Engineer: The target is an HTH HARE-type domain-containing protein from Bacillota: MITQCEAIIEAFKELGGVQTHQEIANWVNKKYGPKWKDFSTPLADMVPVAKGGNKSSTVPDYFRVLERVERGKYRLLNDDI

The starting nanobody, numbered sequentially along its chain, is: EVQLVESGGGVVQPGRSLRLSCAASGFTLSNFFMHWVRQAPGKGLEWIGWILSKSLTFYNPSLKSLVTISRDDSTNTLYLQMNSLRAEDTAIYYCARVDGDNGHGELAYWGKGTLVTVSS

Predicted complex (target, then binder):
């Protein structure tokens, strides 16, 4: 069973580039069905704390692999992800 | 019936390289994010990195230059390559997988570990 964080990472890899939570949700829902309703909070929480991510979130550091490019827009931290 | 069995540990001299293996059974490796984690004596767990595919890996930034994770899908085997080993790399090394049903991204399936001792 895939977690929401894992599905989000897969979506960023497949879509590439900069994405919004709606674009990620659309991809994830198409592939895995509508299992999760909120994608905006998880994207914000998947930013490393050092780069402004929420330190009180339960998202593990090993899934904090996103960077915020601008308000509401994210991408994978490194091309080699 | 998920099983993970690490191997390849042992005593190595500082500066040498070592490749660890993790044989998986009961599931197909390529369908899951697979992790390597280590625990040095008297210390907490230190996450090393994960892999989903050849082109999708992520590493602990403090270890990124020293380690490479790979896998062989035909043998359902995960690997950890470690280079320029130091005494501080002495640890039990585990491969692990997330349980998505009840987890918040927590590693739930672990092997028994393989001990690496870096000693001059």
């Amino acid at each position: 069973m895939i977690t929401q964080c894992e599905a989000i990472i897969e979506a960023f890899k497949e879509l590439g580039g900069v994405q919004t939570h709606q674009e990620i949700a659309n991809w994830v829902n198409k592939k895995y069905g509508p299992k999760w309703k909120d994608f905006s909070t998880p994207l914000a929480d998947m930013v490393p704390v050092a780069k402004g991510g929420n330190k009180s979130s339960t998202v593990p550091d090993y899934f904090r692999v996103l960077e915020r490019v601008e308000r509401g827009k994210y991408r994978l931290l490194n091309d080699d992800i | 019936e998920v099983q993970l069995v690490e191997s390849g540990g042992g005593v190595v001299q500082p500066g040498r390289s070592l490749r660890l293996s993790c044989a998986a059974s009961g599931f197909t490796l390529s369908n899951f994010f697979m992790h390597w984690v280590r625990q040095a004596p008297g210390k907490g767990l230190e996450w090393i990195g994960w892999i989903l595919s050849k082109s999708l890996t992520f590493y602990n930034p403090s270890l990124k230059s020293l380690v490479t994770i790979s896998r062989d899908d035909s043998t359902n085997t995960l690997y950890l390559q470690m280079n320029s080993l130091r005494a501080e790399d002495t640890a039990i090394y585990y491969c692990a997988r997330v349980d998505g049903d009840n987890g918040h991204g927590e590693l739930a399936y672990w092997g028994k570990g393989t001990l690496v001792t870096v000693s001059s």

Analyst: All structures and binding effects here are computed estimates, untested by experiment.

Engineer: Is F33Y harmful or helpful?

Analyst: Harmful, by prediction. In the starting design, our reference, CDR1's Phe33 rests against Glu6 and Ile9 on a target helix. The mutant has no reliable pose, so I can only infer that the added hydroxyl fits poorly there.

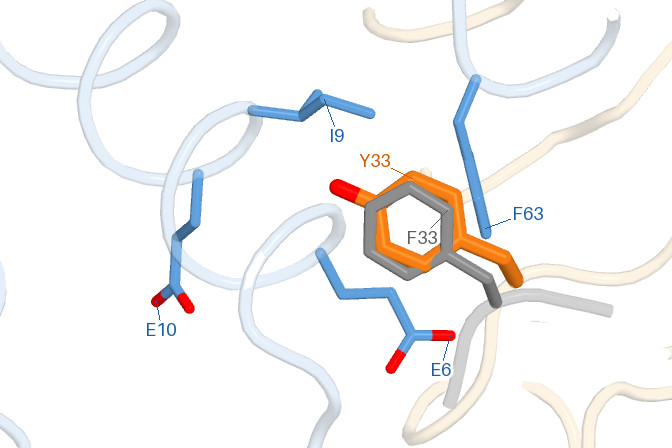
F33Y beside target Glu6, Ile9 and Phe63, with the old side chain gray, the new one orange and target residues blue. In every panel, a dashed line is a polar contact in that particular model; the text follows the consensus of the predictions, so the two can differ.

Engineer: What is the net effect of F33N/H104I?

Analyst: A predicted loss in binding. Polar asparagine replaces the ring at 33, while isoleucine replaces CDR3's His104, which grazes target Thr58 and Pro60. Lost nonpolar packing is plausible, but the pose is uncertain and neither mutation is isolated.

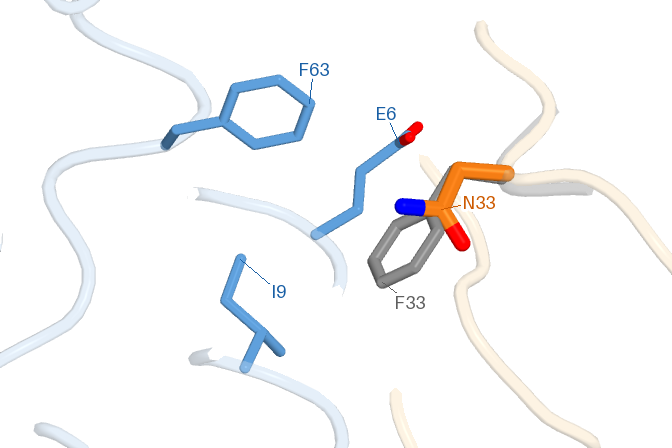
F33N laid onto the reference pose, near target Glu6, Ile9 and Phe63.

Engineer: Identify the impact of E106G.

Analyst: Modeled binding strength decreases. CDR3's Glu106 only brushes target Tyr62, and the mutant cannot be placed confidently, so contacts do not explain this. Glycine may make the loop too flexible.

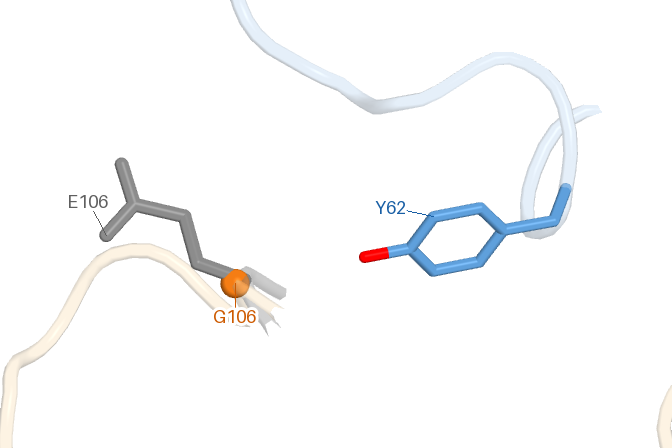
E106G beside target Tyr62.

Engineer: How does binding shift, if at all, with L56I?

Analyst: It is predicted to shift downward. CDR2's Leu56 nestles against target Ile9, Lys13 and Ile81. Isoleucine is similarly hydrophobic but branches nearer the backbone, which may spoil the fit, though no dependable pose shows this.

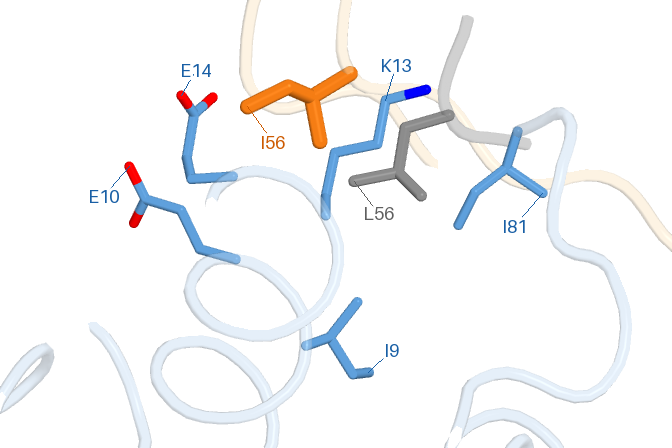
L56I among target Ile9, Lys13 and Ile81.

Engineer: Does S55L bind worse than the reference?

Analyst: No, it is expected to bind about the same. CDR2's Ser55 hardly reaches target Lys13 and Ile81. Leu55 hydrogen-bonds to Lys13 through its backbone, while binder Asp101 loses its packing against target Met1. These may cancel, and Ser55 stays.

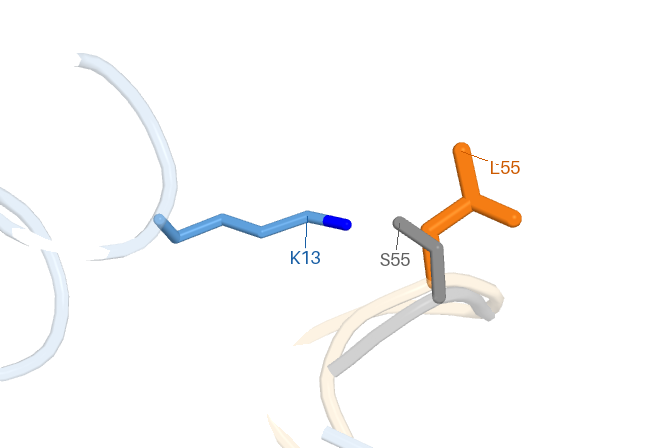
S55L next to target Lys13.

Engineer: Does W50N/F58N help or harm?

Analyst: It harms predicted binding greatly. In CDR2, Trp50 lies against target Ile9 and Tyr62 and hydrogen-bonds to the latter's backbone, while Phe58 covers target Val65 and Ile81. No convincing pose emerges. Two small polar residues probably cannot replace that aromatic surface, though their shares of the loss are unknown.

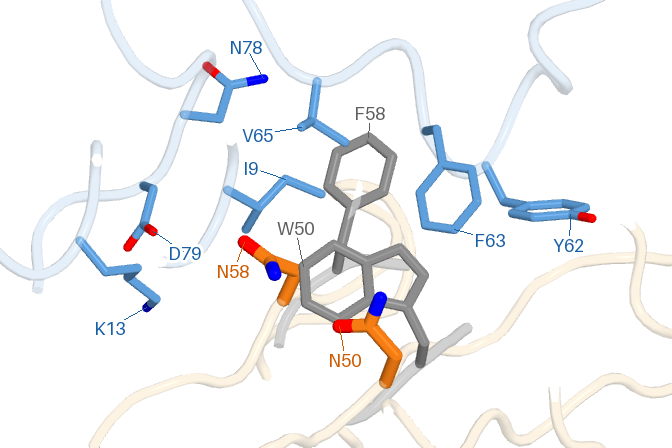
W50N/F58N with target Ile9, Tyr62 and Val65.

Engineer: What is the net effect of F58G alone?

Analyst: A net loss in computed binding. Glycine removes the ring that meets target Val65 and Ile81. The mutant's placement is uncertain, but the result suggests this hydrophobic contact matters.

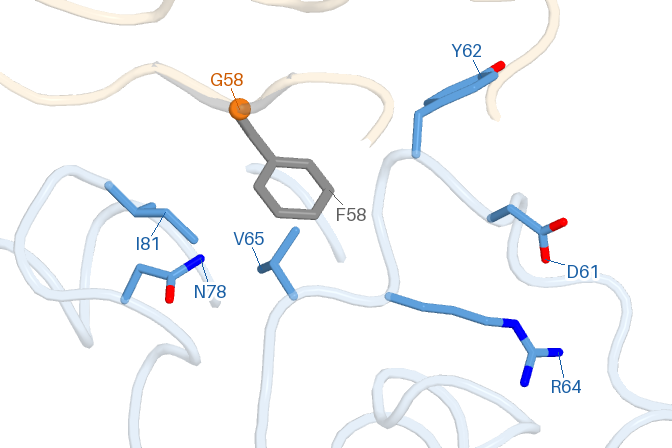
F58G laid onto the reference pose, near target Tyr62, Val65 and Ile81.

Engineer: What does L56Y do to binding strength?

Analyst: It decreases in the model, with no trustworthy pose. Tyrosine may be too bulky beside target Ile9, Lys13 and Ile81. Since isoleucine also loses, the site seems to prefer leucine's shape.

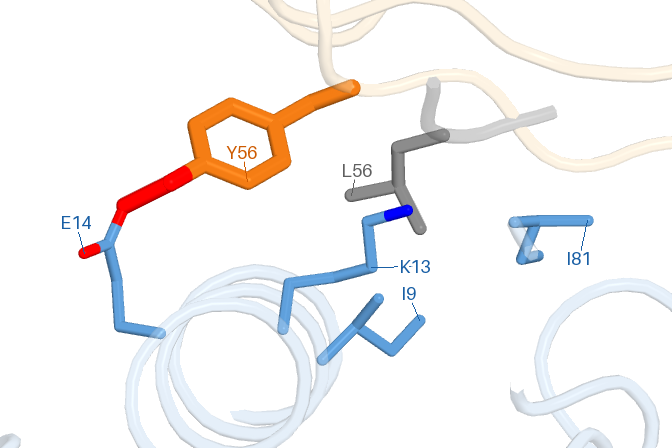
L56Y among target Ile9, Lys13 and Ile81.

Engineer: Which way, if either, does F32R shift binding?

Analyst: Upward, by prediction, and this mutant becomes the reference. Both residues at this CDR1 position merely skim target Met1, so their direct contacts do not explain the gain. The binder's neighboring Phe33 now reaches target Phe63, perhaps because the loop settles differently.

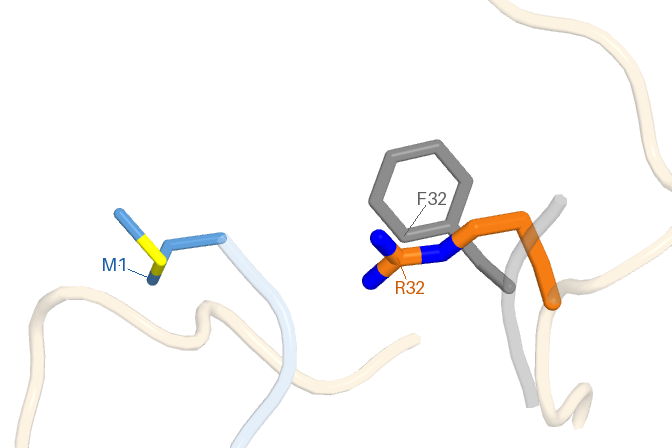
F32R beside target Met1.

Engineer: Is the binder worse after adding F33I?

Analyst: No, it is predicted to bind far better, and the reference now carries F32R/F33I. Ile33 keeps the packing against target Glu6, Ile9 and Phe63, and its backbone hydrogen-bonds to Glu6. Binder Arg32 gains a salt bridge to that glutamate, and binder Leu52 meets target Glu10 and Lys13. A compact hydrophobic residue seemingly lets the helix sit closer than phenylalanine or tyrosine does.

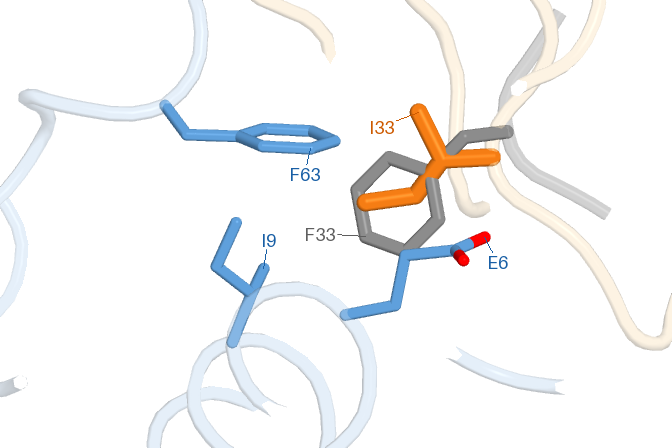
F33I against target Glu6, Ile9 and Phe63.

Engineer: Is D99V/H104S helpful or harmful?

Analyst: Harmful, the predictions say. In CDR3, Asp99 grazes target Met1 and Thr3, and valine grazes only Thr3. Ser104 still touches target Thr58 but lacks the hydrogen bond His104 now makes there. Binder Val98 trades target Thr3 for Tyr62, Gly105 loses its backbone hydrogen bond to Tyr62, and framework Lys64 loses its salt bridge to target Asp80. The lost polar contacts may be responsible, but neither mutation can be singled out.

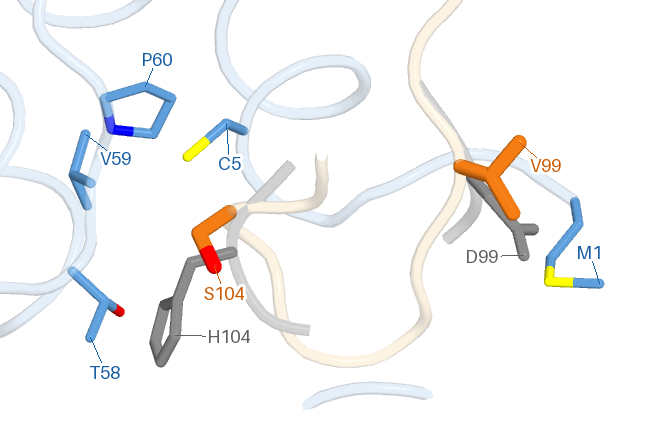
D99V/H104S near target Met1, Thr58 and Pro60.

Engineer: What is the net effect of F58Y on the reference?

Analyst: Essentially none is predicted. Binder Phe58 now contacts target Val65, Leu77 and Asp79. Tyrosine keeps only Val65, and binder His104 loses its hydrogen bond to target Thr58. Those losses leave the tie unexplained, although keeping an aromatic ring may suffice. Phe58 stays.

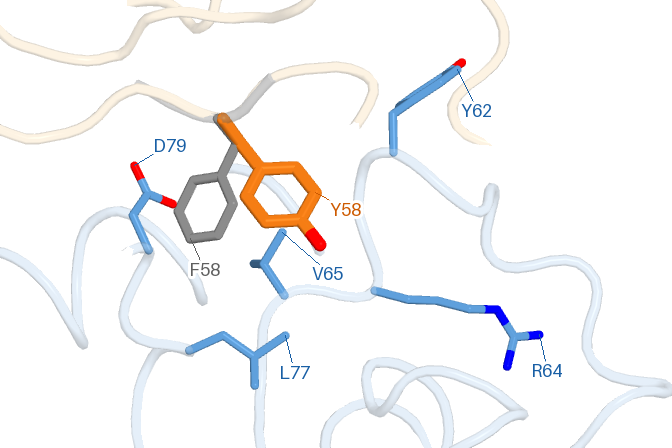
F58Y beside target Val65, Leu77 and Asp79.

Engineer: Identify the impact of G100I.

Analyst: Computed binding strength decreases. CDR3's Gly100 forms a backbone-to-backbone hydrogen bond with target Met1. Isoleucine replaces that with packing, and binder Val98 loses its contact with target Thr3. A side chain here probably obstructs the close approach of the backbones.

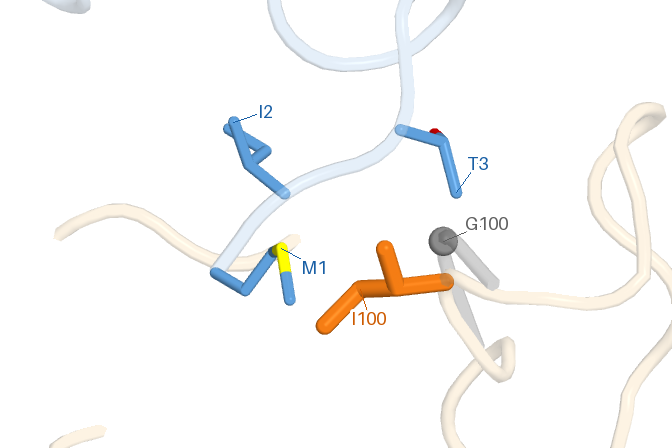
G100I alongside target Met1, Ile2 and Thr3.

Engineer: Does binding shift with R32H?

Analyst: It shifts sharply downward in the model. Arg32 hydrogen-bonds to the backbone of target Met1 and pairs with target Glu6. Histidine, shorter and mostly uncharged, simply rests against Met1, and binder His104 loses its packing against target Thr58. Arginine's reach and charge both look important.

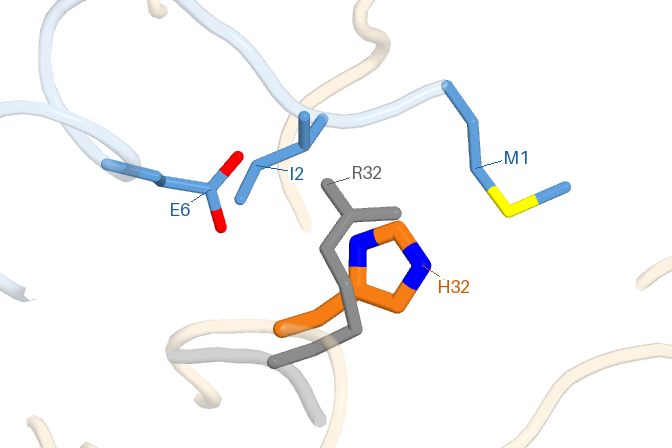
R32H near target Met1, Ile2 and Glu6.

Engineer: Is R32F/G100V a worse binder than the reference?

Analyst: Yes, far worse by prediction, with no credible pose. Phenylalanine cannot form the salt bridge to target Glu6, and both mutations endanger hydrogen bonds to target Met1. Either or both could account for the drop.

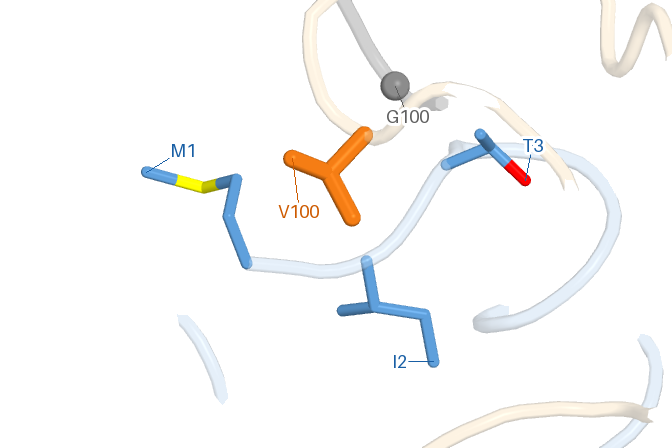
G100V alongside target Met1, Ile2 and Thr3.

Engineer: Is R32K/F58I harmful or helpful?

Analyst: Very harmful to expected binding. Lysine keeps the charge but lacks arginine's forked hydrogen-bonding group for target Met1 and Glu6. Isoleucine removes the ring facing target Val65, Leu77 and Asp79. With two mutations and an unresolved pose, lysine's own effect is unknown.

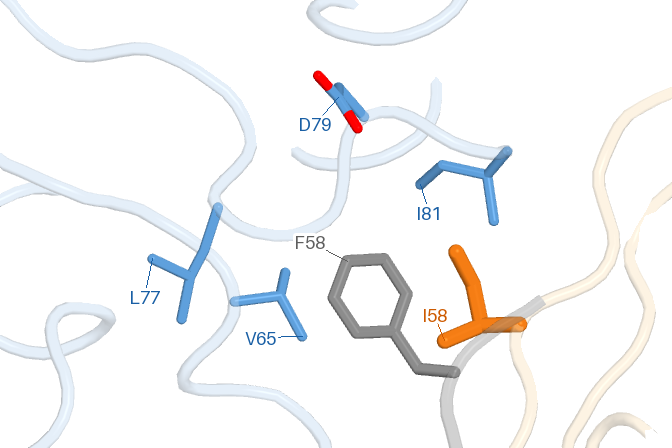
F58I among target Val65, Leu77, Asp79 and Ile81.

Engineer: What is the net effect of R32Y?

Analyst: A large predicted loss. Tyrosine keeps the hydrogen bond to target Met1's backbone and lies against Met1 and Ile2, but the Glu6 salt bridge disappears. Binder His104 also loses its hold on target Thr58. Extra packing apparently cannot make up for these.

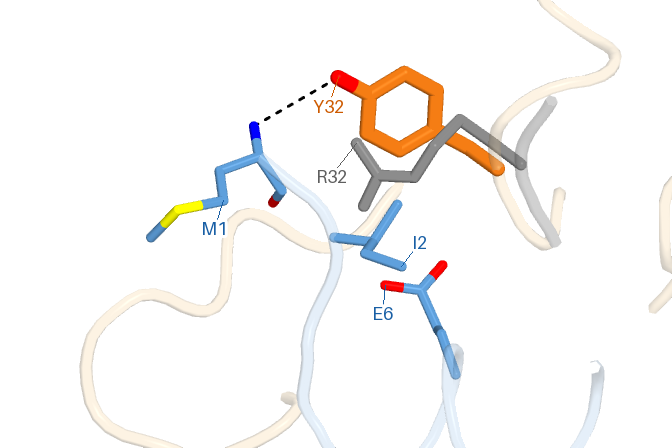
R32Y near target Met1, Ile2 and Glu6.

Engineer: How does S53G/H104N affect binding strength?

Analyst: Predicted strength increases, making this the reference. CDR2's Ser53 presses against target Lys13, which glycine scarcely reaches. Asn104 keeps the hydrogen bond to target Thr58 without histidine's packing. Binder Asn31 gains a hydrogen bond to the target's Tyr32, which may explain the improvement, but neither mutation can take the credit alone.

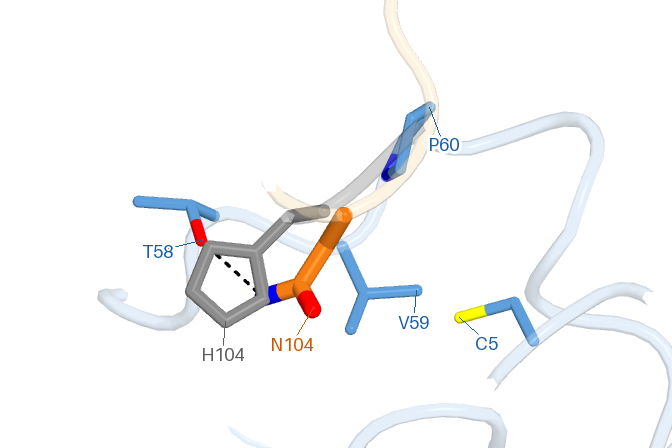
H104N beside target Thr58, Val59 and Pro60.

Engineer: Which design is best overall?

Analyst: F32R/F33I/S53G/H104N, predicted to bind far better than the start: EVQLVESGGGVVQPGRSLRLSCAASGFTLSNRIMHWVRQAPGKGLEWIGWILGKSLTFYNPSLKSLVTISRDDSTNTLYLQMNSLRAEDTAIYYCARVDGDNGNGELAYWGKGTLVTVSS

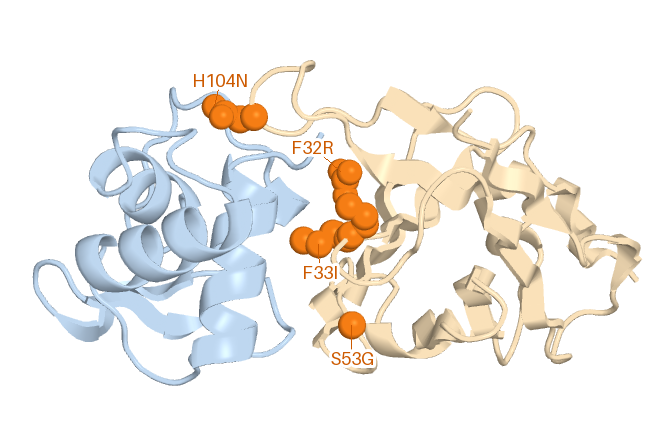
The final complex, with the target pale blue, the binder pale orange and side chains that differ from the start as orange spheres.

Engineer: What does this target want from a binder?

Analyst: At the helix bearing target Glu6 and Ile9, the predictions favor arginine at binder position 32 for a salt bridge and compact, hydrophobic isoleucine at 33. In CDR2 they favor leucine at 56 and an aromatic ring at 58. Binder Trp50 spans target Ile9, Tyr62 and Val65, while binder His35, Trp47 and Leu107 also surround Tyr62. In CDR3 they favor glycine at 100 for backbone pairing with target Met1, and the best design has a side chain at 104 that hydrogen-bonds to target Thr58.

They argue against aromatic residues at 32 or 33, isoleucine or tyrosine at 56, stripping the rings from 50 and 58, bulk at 100, and glycine at 106.